Interviewer: The target is an HPt domain-containing protein from Campylobacterota, with this sequence: MKKIIRETEAIAYEHLKAFGFPEEQITPLVDRAKKDLQANLTKLEILLHEDTISIDEINNVLHALKGLLFNLGNHALAEKLNEIRSHLESDVALKEISQILFDET

The starting binder is this nanobody: QVQLQESGGGLVQAGGSLRLSCAASGSLDDDYLAGWYRQAPGKLRELVAAILAAEMPFYADSVKGRFTISRDNAKNTVYLQMNSLKAEDTAVYYCNAAASLGGKAGSYWGQGTQVTVSS

Predicted starting complex, target first:
């Protein structure tokens, strides 16, 4: 399981509880958001391995990931993704994205 | 610096309607978690409604079916449509947003708008 999903799940319940959600509504929200995180990470992996890399499609997926991460309280990673979006045309940005995707520690 | 400004409060008869707005004065980068809270004198502040990015809205049981939360991202504004108002809805209403501004995460509160429902 990707580190970003594991870390985000670990903080999401307390984040939403502190925002005021009743606990019975938090579990369905987190489960849905985890599925969306997994789907967007898979899409990003595919885009990064295409013969011709589409910066626009990568940016759209990063935008979706950022929103999900903010909702679940992983603000640090959401900010990092948004910073990466600001220089997506560089080789450095693509390497940073790959490091995030493949980090399973 | 982001400031949230609530508007649309006032005095209304029971059974009436009000629409609250929460406008951000700064640029918010993306979808964000937003909520409306209310606090009556001598009571704890309670979450009334929330909206997640691309997620379904949440409502407290006491307002379900009467209140509707929505968002206009082009205007950086969150709305609370309040219908069938009751005296127990009387409170100061606050908006809160958990959002990114200039790539930095933050939690922001408005100063509140008074809603008074007379019988």
């Amino acid at each position: 399981m990707k580190k970003i999903i594991r870390e985000t799940e670990a903080i999401a319940y307390e984040h939403l509880k502190a925002f005021g959600f009743p606990e019975e509504q938090i579990t369905p929200l987190v489960d849905r958001a985890k599925k969306d995180l997994q789907a967007n990470l898979t899409k990003l992996e595919i885009l990064l391995h295409e013969d011709t890399i589409s910066i626009d499609e990568i940016n759209n997926v990063l935008h979706a990931l950022k929103g999900l991460l903010f909702n679940l309280g992983n603000h640090a990673l959401a900010e990092k993704l948004n910073e990466i979006r600001s220089h997506l045309e560089s080789d450095v940005a693509l390497k940073e994205i790959s490091q995030i995707l493949f980090d399973e520690t | 610096q982001v400031q949230l400004q609530e508007s649309g409060g006032g005095l209304v008869q029971a059974g009436g309607s009000l629409r609250l707005s929460c406008a951000a004065s700064g640029s918010l980068d993306d979808d964000y978690l937003a909520g409306w809270y209310r606090q009556a004198p001598g009571k704890l502040r309670e979450l009334v409604a929330a909206i997640l990015a691309a997620e379904m809205p949440f409502y407290a049981d006491s307002v379900k079916g009467r209140f509707t939360i929505s968002r206009d991202n082009a205007k950086n504004t969150v709305y609370l449509q309040m219908n069938s108002l009751k005296a127990e809805d009387t409170a100061v209403y606050y908006c809160n947003a958990a959002a990114s501004l200039g790539g930095k995460a933050g939690s922001y509160w408005g100063q509140g708008t008074q809603v008074t429902v007379s019988s």

What is the site like?

Designer: It is mostly helical. The target offers hydrophobic side chains at Phe19, Phe21, Leu29 and Phe70, alongside polar ones such as Gln25, Lys66, Asn71 and Glu79. Numbering runs sequentially along each chain, without an antibody scheme. Every structure and outcome here is computed from a predicted interface, and none is measured.

Interviewer: The first round is Ala98Val, in the binder's CDR3. What happens?

Designer: It scores level with the start, which remains the current lead. Alanine has no consistent partner, while the larger valine reaches the target's Phe19 and Phe70. That extra hydrophobic contact brings no evident gain alone.

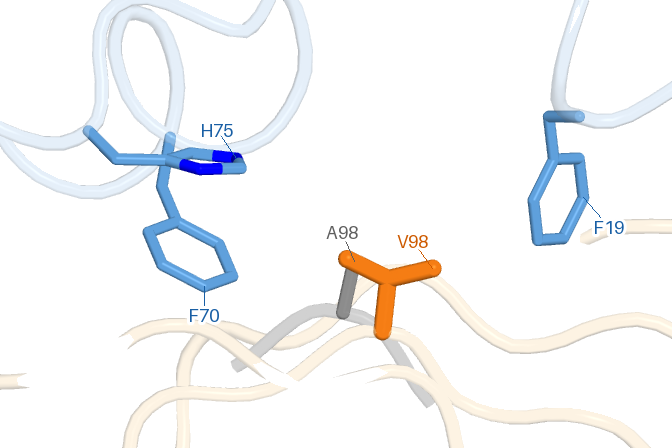
Ala98Val, with the old side chain gray, the new one orange, and target Phe19, Phe70 and His75 blue. These views use one predicted model apiece and draw its polar contacts as dashes; some don't hold up in repeat predictions, and the text doesn't count them.

Interviewer: What about Asp29Thr in CDR1 with Glu55Arg in CDR2?

Designer: Computed binding holds steady, and neither is kept. Threonine gives up a salt bridge to target Lys66, and arginine loses glutamate's glancing contact with target Arg32. Binder Leu52 meanwhile picks up target Phe21. The salt bridge seems dispensable, or its loss is offset.

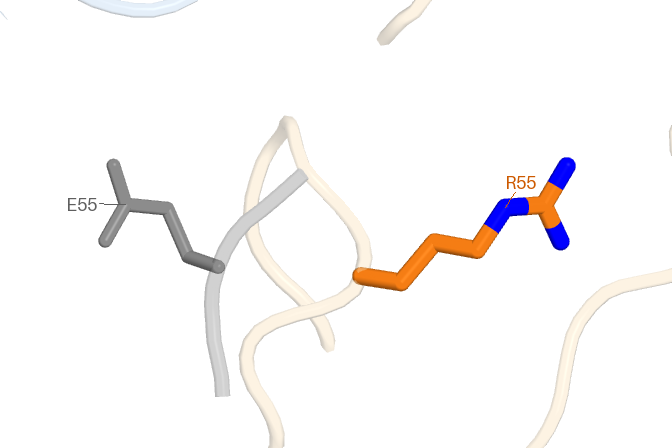
Glu55Arg, with the old binder laid onto the new pose and no target residue near enough to draw.

Interviewer: And Glu55Gly with Lys104Glu in CDR3?

Designer: The pair scores below the current lead. The original residues only brush the target's Arg32 and Glu79, respectively, and the variant cannot be placed reliably. Losing complementary charges or loosening CDR2 with glycine might contribute.

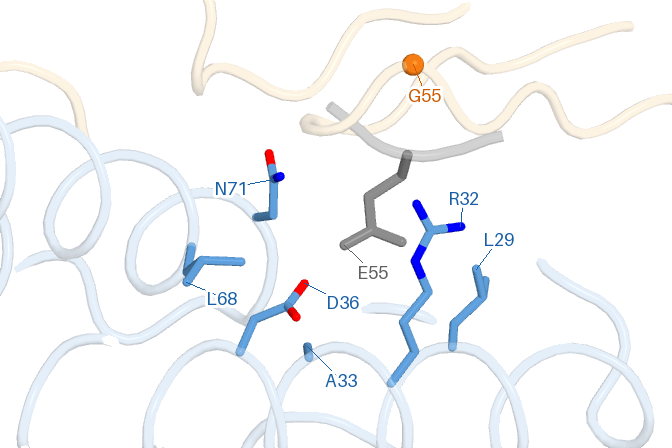
Glu55Gly laid onto the earlier design's pose, near target Leu29, Arg32 and Asp36.

Interviewer: How does Ala53Leu in CDR2 fare?

Designer: Computed binding is about the same, so alanine stays. Leucine rests against the target's Ala33 and Leu68, and binder Leu52 gains target Phe21, but alanine's backbone hydrogen bond to target Asn71 disappears. It looks like an even trade.

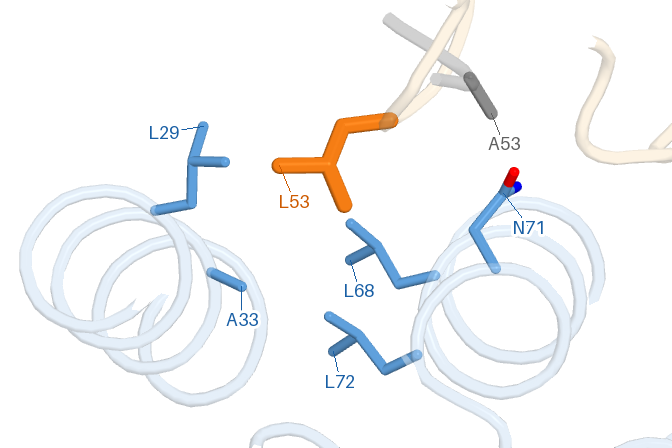
Ala53Leu among target Leu29, Ala33, Leu68 and Asn71.

Interviewer: What does the neighbouring change, Ala54Ser, do?

Designer: Computed binding goes down, and the change is dropped. Alanine has no lasting contact with the target, and the serine variant's placement is uncertain, so the contacts don't explain the cost of adding a hydroxyl.

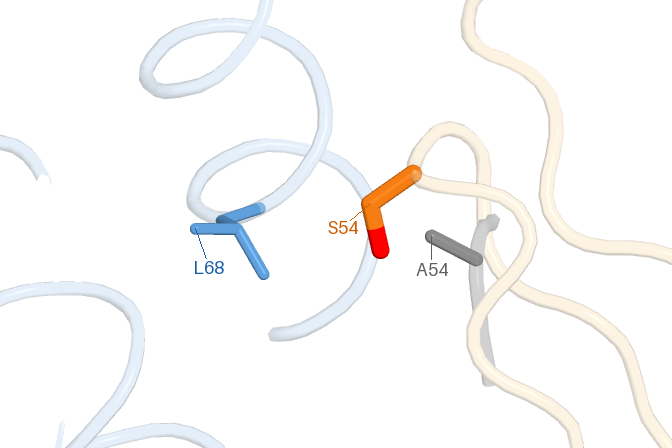
Ala54Ser beside target Leu68.

Interviewer: Suppose Leu52Phe in CDR2 comes with Glu55Gly and Lys104Glu.

Designer: That scores below the current lead. Leucine lies against the target's Leu29 and Asn71, but there is no dependable model of where the ring goes. The other two changes already lose without it, so this says little about phenylalanine.

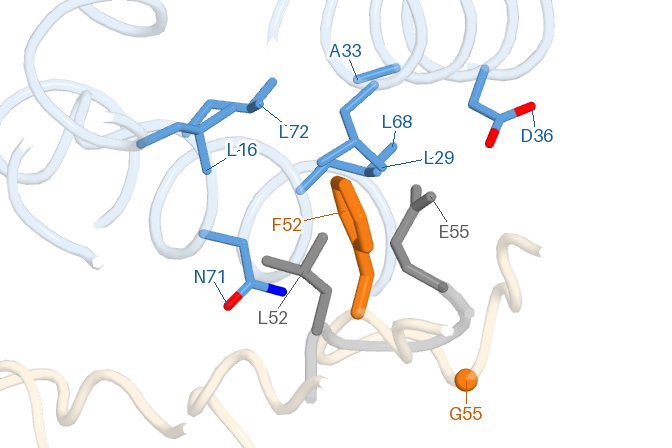
Leu52Phe and Glu55Gly, with target Leu16, Leu29, Asp36 and Asn71.

Interviewer: What about Ala99Phe and Ser100Val in CDR3?

Designer: They score about even with the current lead and are left behind. Position 99 only grazes target Phe70 with either side chain, and valine sits against that ring as serine does. The added hydrophobic bulk finds no new partner.

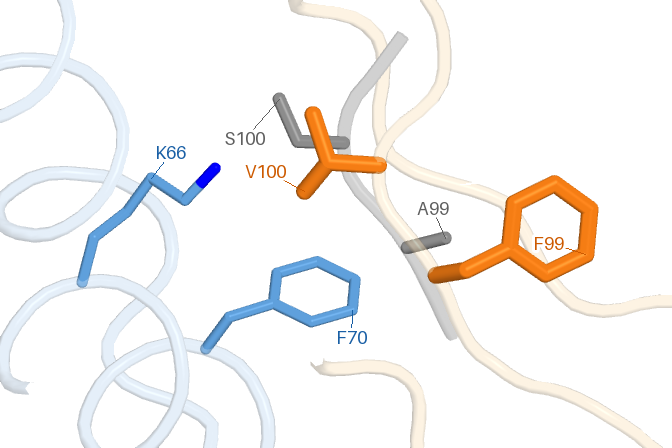
Ser100Val and Ala99Phe near target Lys66 and Phe70.

Interviewer: And Asp30Glu in CDR1?

Designer: Computed binding hardly moves, so aspartate stays. The longer glutamate keeps the charge but trades a hydrogen bond to target His63 for a faint contact, suggesting that bond contributes little.

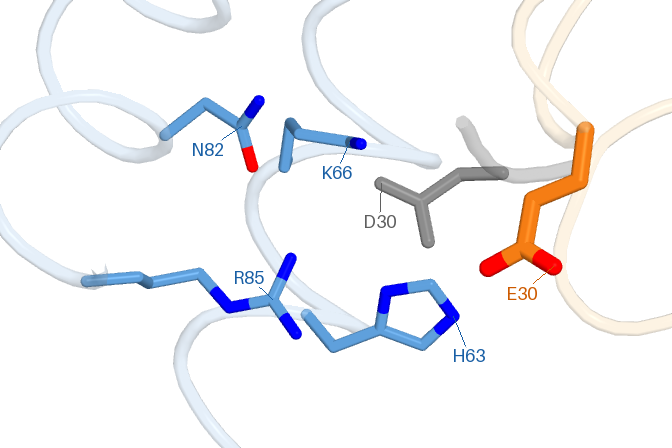
Asp30Glu with target His63, Lys66, Asn82 and Arg85.

Interviewer: This round combines Phe58Trp in CDR2 with Ala98Val and Ser100Arg. What happens?

Designer: Computed binding goes up, and this becomes the current lead. Tryptophan keeps phenylalanine's packing against the target's Phe21, Pro22 and Gln25, and adds a hydrogen bond to Gln25. Valine reaches target Phe19, which alanine does not. Arginine retains serine's contact with target Phe70, while its long, positively charged side chain forms a salt bridge with target Glu79. This round alone cannot divide the credit.

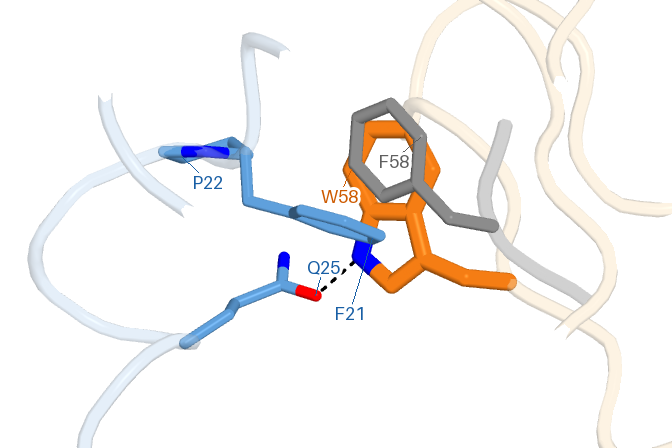
Phe58Trp against target Phe21, Pro22 and Gln25.

Interviewer: From there, what about Leu52Phe, Trp58Tyr and Arg100Ser?

Designer: Together they score below the current lead. Leu52 now rests on target Phe21, whereas phenylalanine meets the target's Leu16, Leu29, Asn71 and Leu72. Binder Ala105 also gains target His75. But tyrosine lacks the hydrogen bond to target Gln25, and serine loses the salt bridge to target Glu79. Those losses plausibly outweigh the packing.

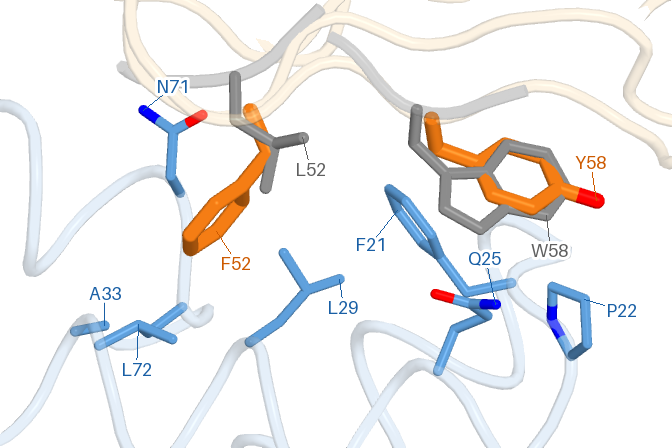
Trp58Tyr and Leu52Phe, with target Phe21, Gln25, Leu29 and Asn71.

Interviewer: And Trp58Phe alone?

Designer: Computed binding goes down, so tryptophan stays. Phenylalanine touches the same target residues without hydrogen bonding to Gln25, and binder Ala105 reaching target His75 doesn't compensate. This isolates a benefit from tryptophan, probably through its ring NH, its larger surface, or both.

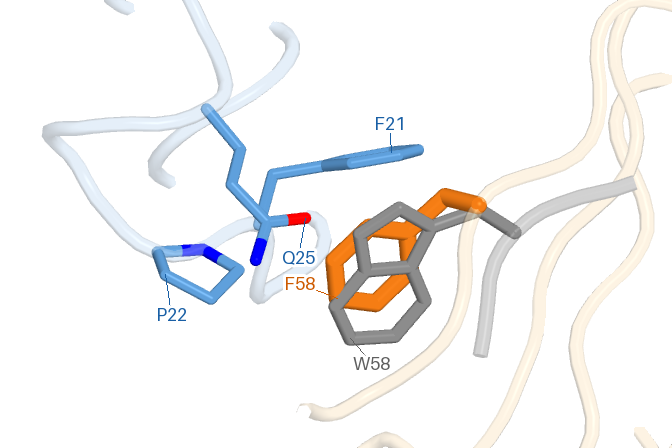
Trp58Phe beside target Phe21, Pro22 and Gln25.

Interviewer: How do Leu33Gln in CDR1 and Val98Tyr fare?

Designer: They score below the current lead. Both old residues lean on target Phe19, and both replacements keep it while adding target Phe70. Glutamine also hydrogen bonds to the target's His15 and Asn71 backbone, and tyrosine to its His75. However, binder Tyr37 stops packing against target Phe19, and binder Ala105 leaves target Phe70. The newcomers may displace their neighbours, and burying polar groups costs them their bonds to water.

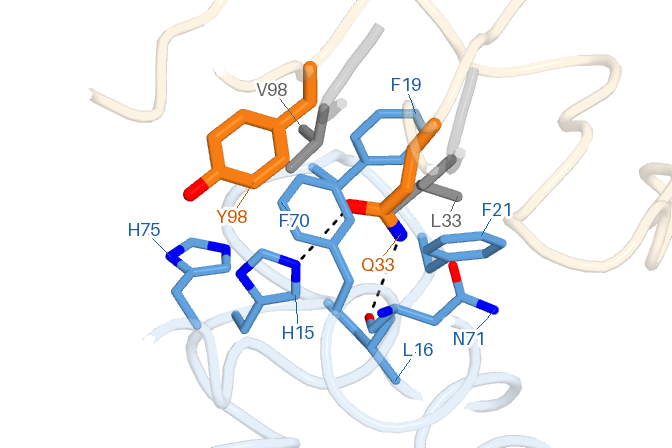
Leu33Gln and Val98Tyr among target His15, Phe19, Phe70, Asn71 and His75.

Interviewer: What about Gly35Tyr in CDR1, Ala50Phe in CDR2 and Val98Ser?

Designer: Computed binding goes down sharply. In the current lead, Gly35 skims target Phe19, Val98 rests on it, and Ala50 meets target Phe21. The variant has no trustworthy placement. Two large rings may crowd this patch while serine removes hydrophobic surface.

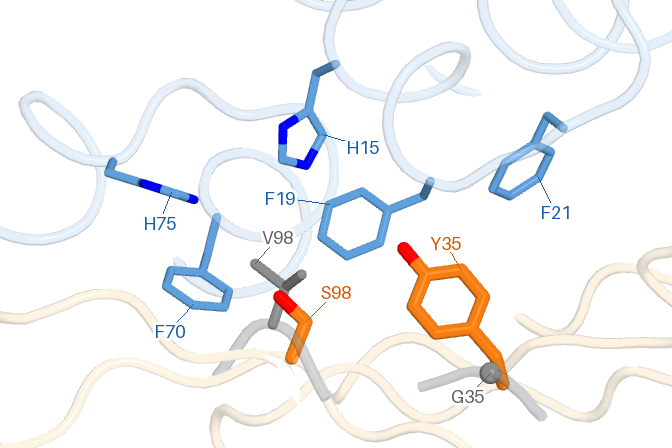
Val98Ser and Gly35Tyr, with target Phe19, Phe21 and Phe70.

Interviewer: What does Leu52Phe do alone?

Designer: It scores above the current lead and replaces it. Phenylalanine keeps leucine's contact with target Phe21 and extends to target Leu29 and Asn71, while binder Ala53 settles against target Gly67. The broader ring seems to fill this largely hydrophobic patch better. The earlier losses involving it probably reflect its companion changes.

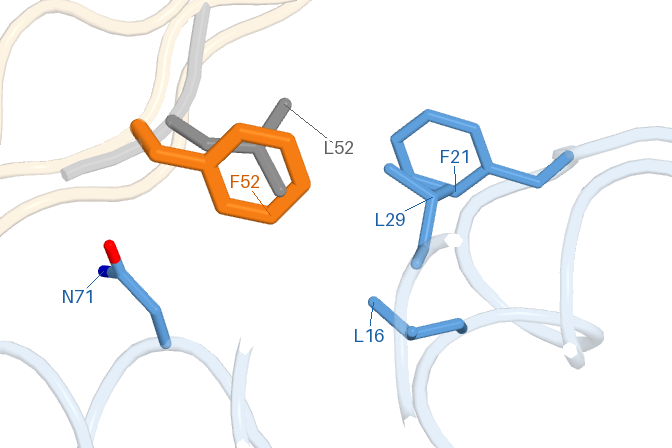
Leu52Phe among target Leu16, Phe21, Leu29 and Asn71.

Interviewer: And Met56Tyr in CDR2?

Designer: Computed binding is essentially unchanged, and methionine stays. Both side chains lie against target Arg32. Tyrosine adds a hydrogen bond to it, which may merely replace one with water.

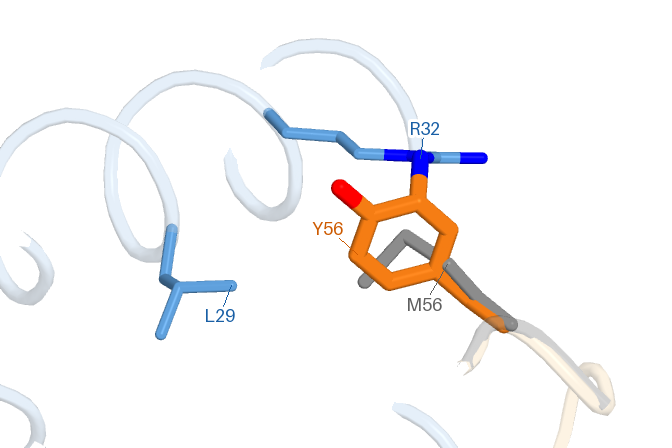
Met56Tyr near target Leu29 and Arg32.

Interviewer: What about Ala54Ser with Leu101Val in CDR3?

Designer: Computed binding goes up, and both join the current lead. Neither position holds a stable target contact before or after, so the contacts leave this unexplained. Ala54Ser loses alone in the starting design, but the background now differs, so valine cannot simply take the credit.

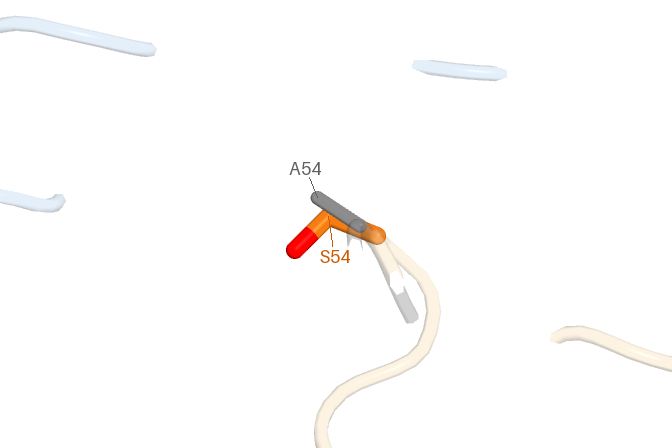
Ala54Ser, with no target residue close enough to draw.

Interviewer: And Tyr32Phe in CDR1, with Leu33Val and Phe52Glu?

Designer: That scores far below the current lead. Tyr32 lightly contacts the target's Phe70 and Asn71, Leu33 meets its Phe19, and Phe52 spans its Phe21, Leu29 and Asn71. The variant cannot be positioned with confidence. Putting a charge into that hydrophobic patch is a likely cost, though none of the changes is isolated.

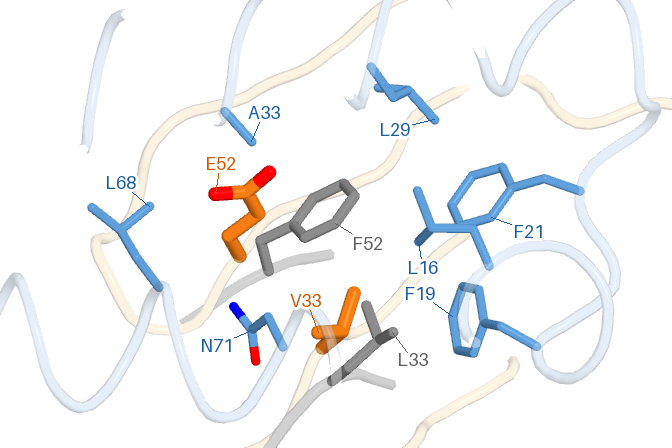
Phe52Glu and Leu33Val, with target Phe19, Phe21, Leu29 and Asn71.

Interviewer: Which design is best overall?

Designer: The one carrying Leu52Phe, Ala54Ser, Phe58Trp, Ala98Val, Ser100Arg and Leu101Val. It scores far above the start, with a confidently predicted interface. Its sequence is: QVQLQESGGGLVQAGGSLRLSCAASGSLDDDYLAGWYRQAPGKLRELVAAIFASEMPWYADSVKGRFTISRDNAKNTVYLQMNSLKAEDTAVYYCNAVARVGGKAGSYWGQGTQVTVSS

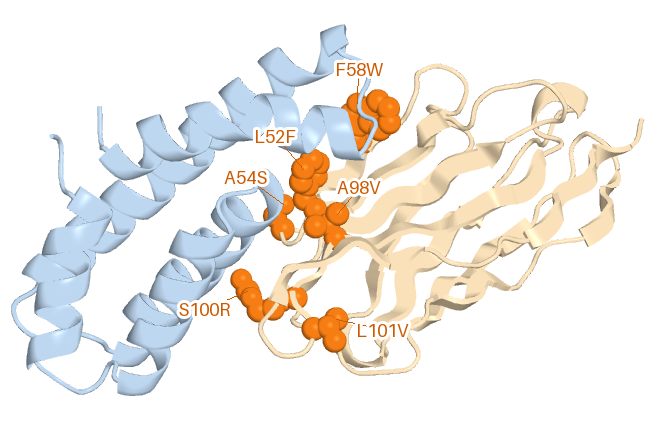
The final complex, with the target pale blue, the binder pale orange and side chains that differ from the start as orange spheres.

Interviewer: So what does this target want from a binder?

Designer: The predictions favor aromatic rings around the target's Phe21. Binder Phe52 and Trp58 each have support from a single change, although tryptophan's hydrogen bond to target Gln25 is absent from the final model.

They also favor medium-sized hydrophobic residues, Leu33 and Val98, against target Phe19. The binder's framework contributes there too: Leu47 packs against that residue, and Tyr37 hydrogen bonds to its backbone.

Around target Phe70, the favored design pairs opposite charges. Binder Arg100 bridges to target Glu79 despite the nearby positive Lys66, which now pairs with binder Asp31. Neither bridge is tested alone.

The predictions disfavor combinations that put a charge at binder position 52, large rings at 35 and 50, or polar residues at 33 and 98. Extra contacts alone are a poor guide, especially when they come at the expense of existing packing.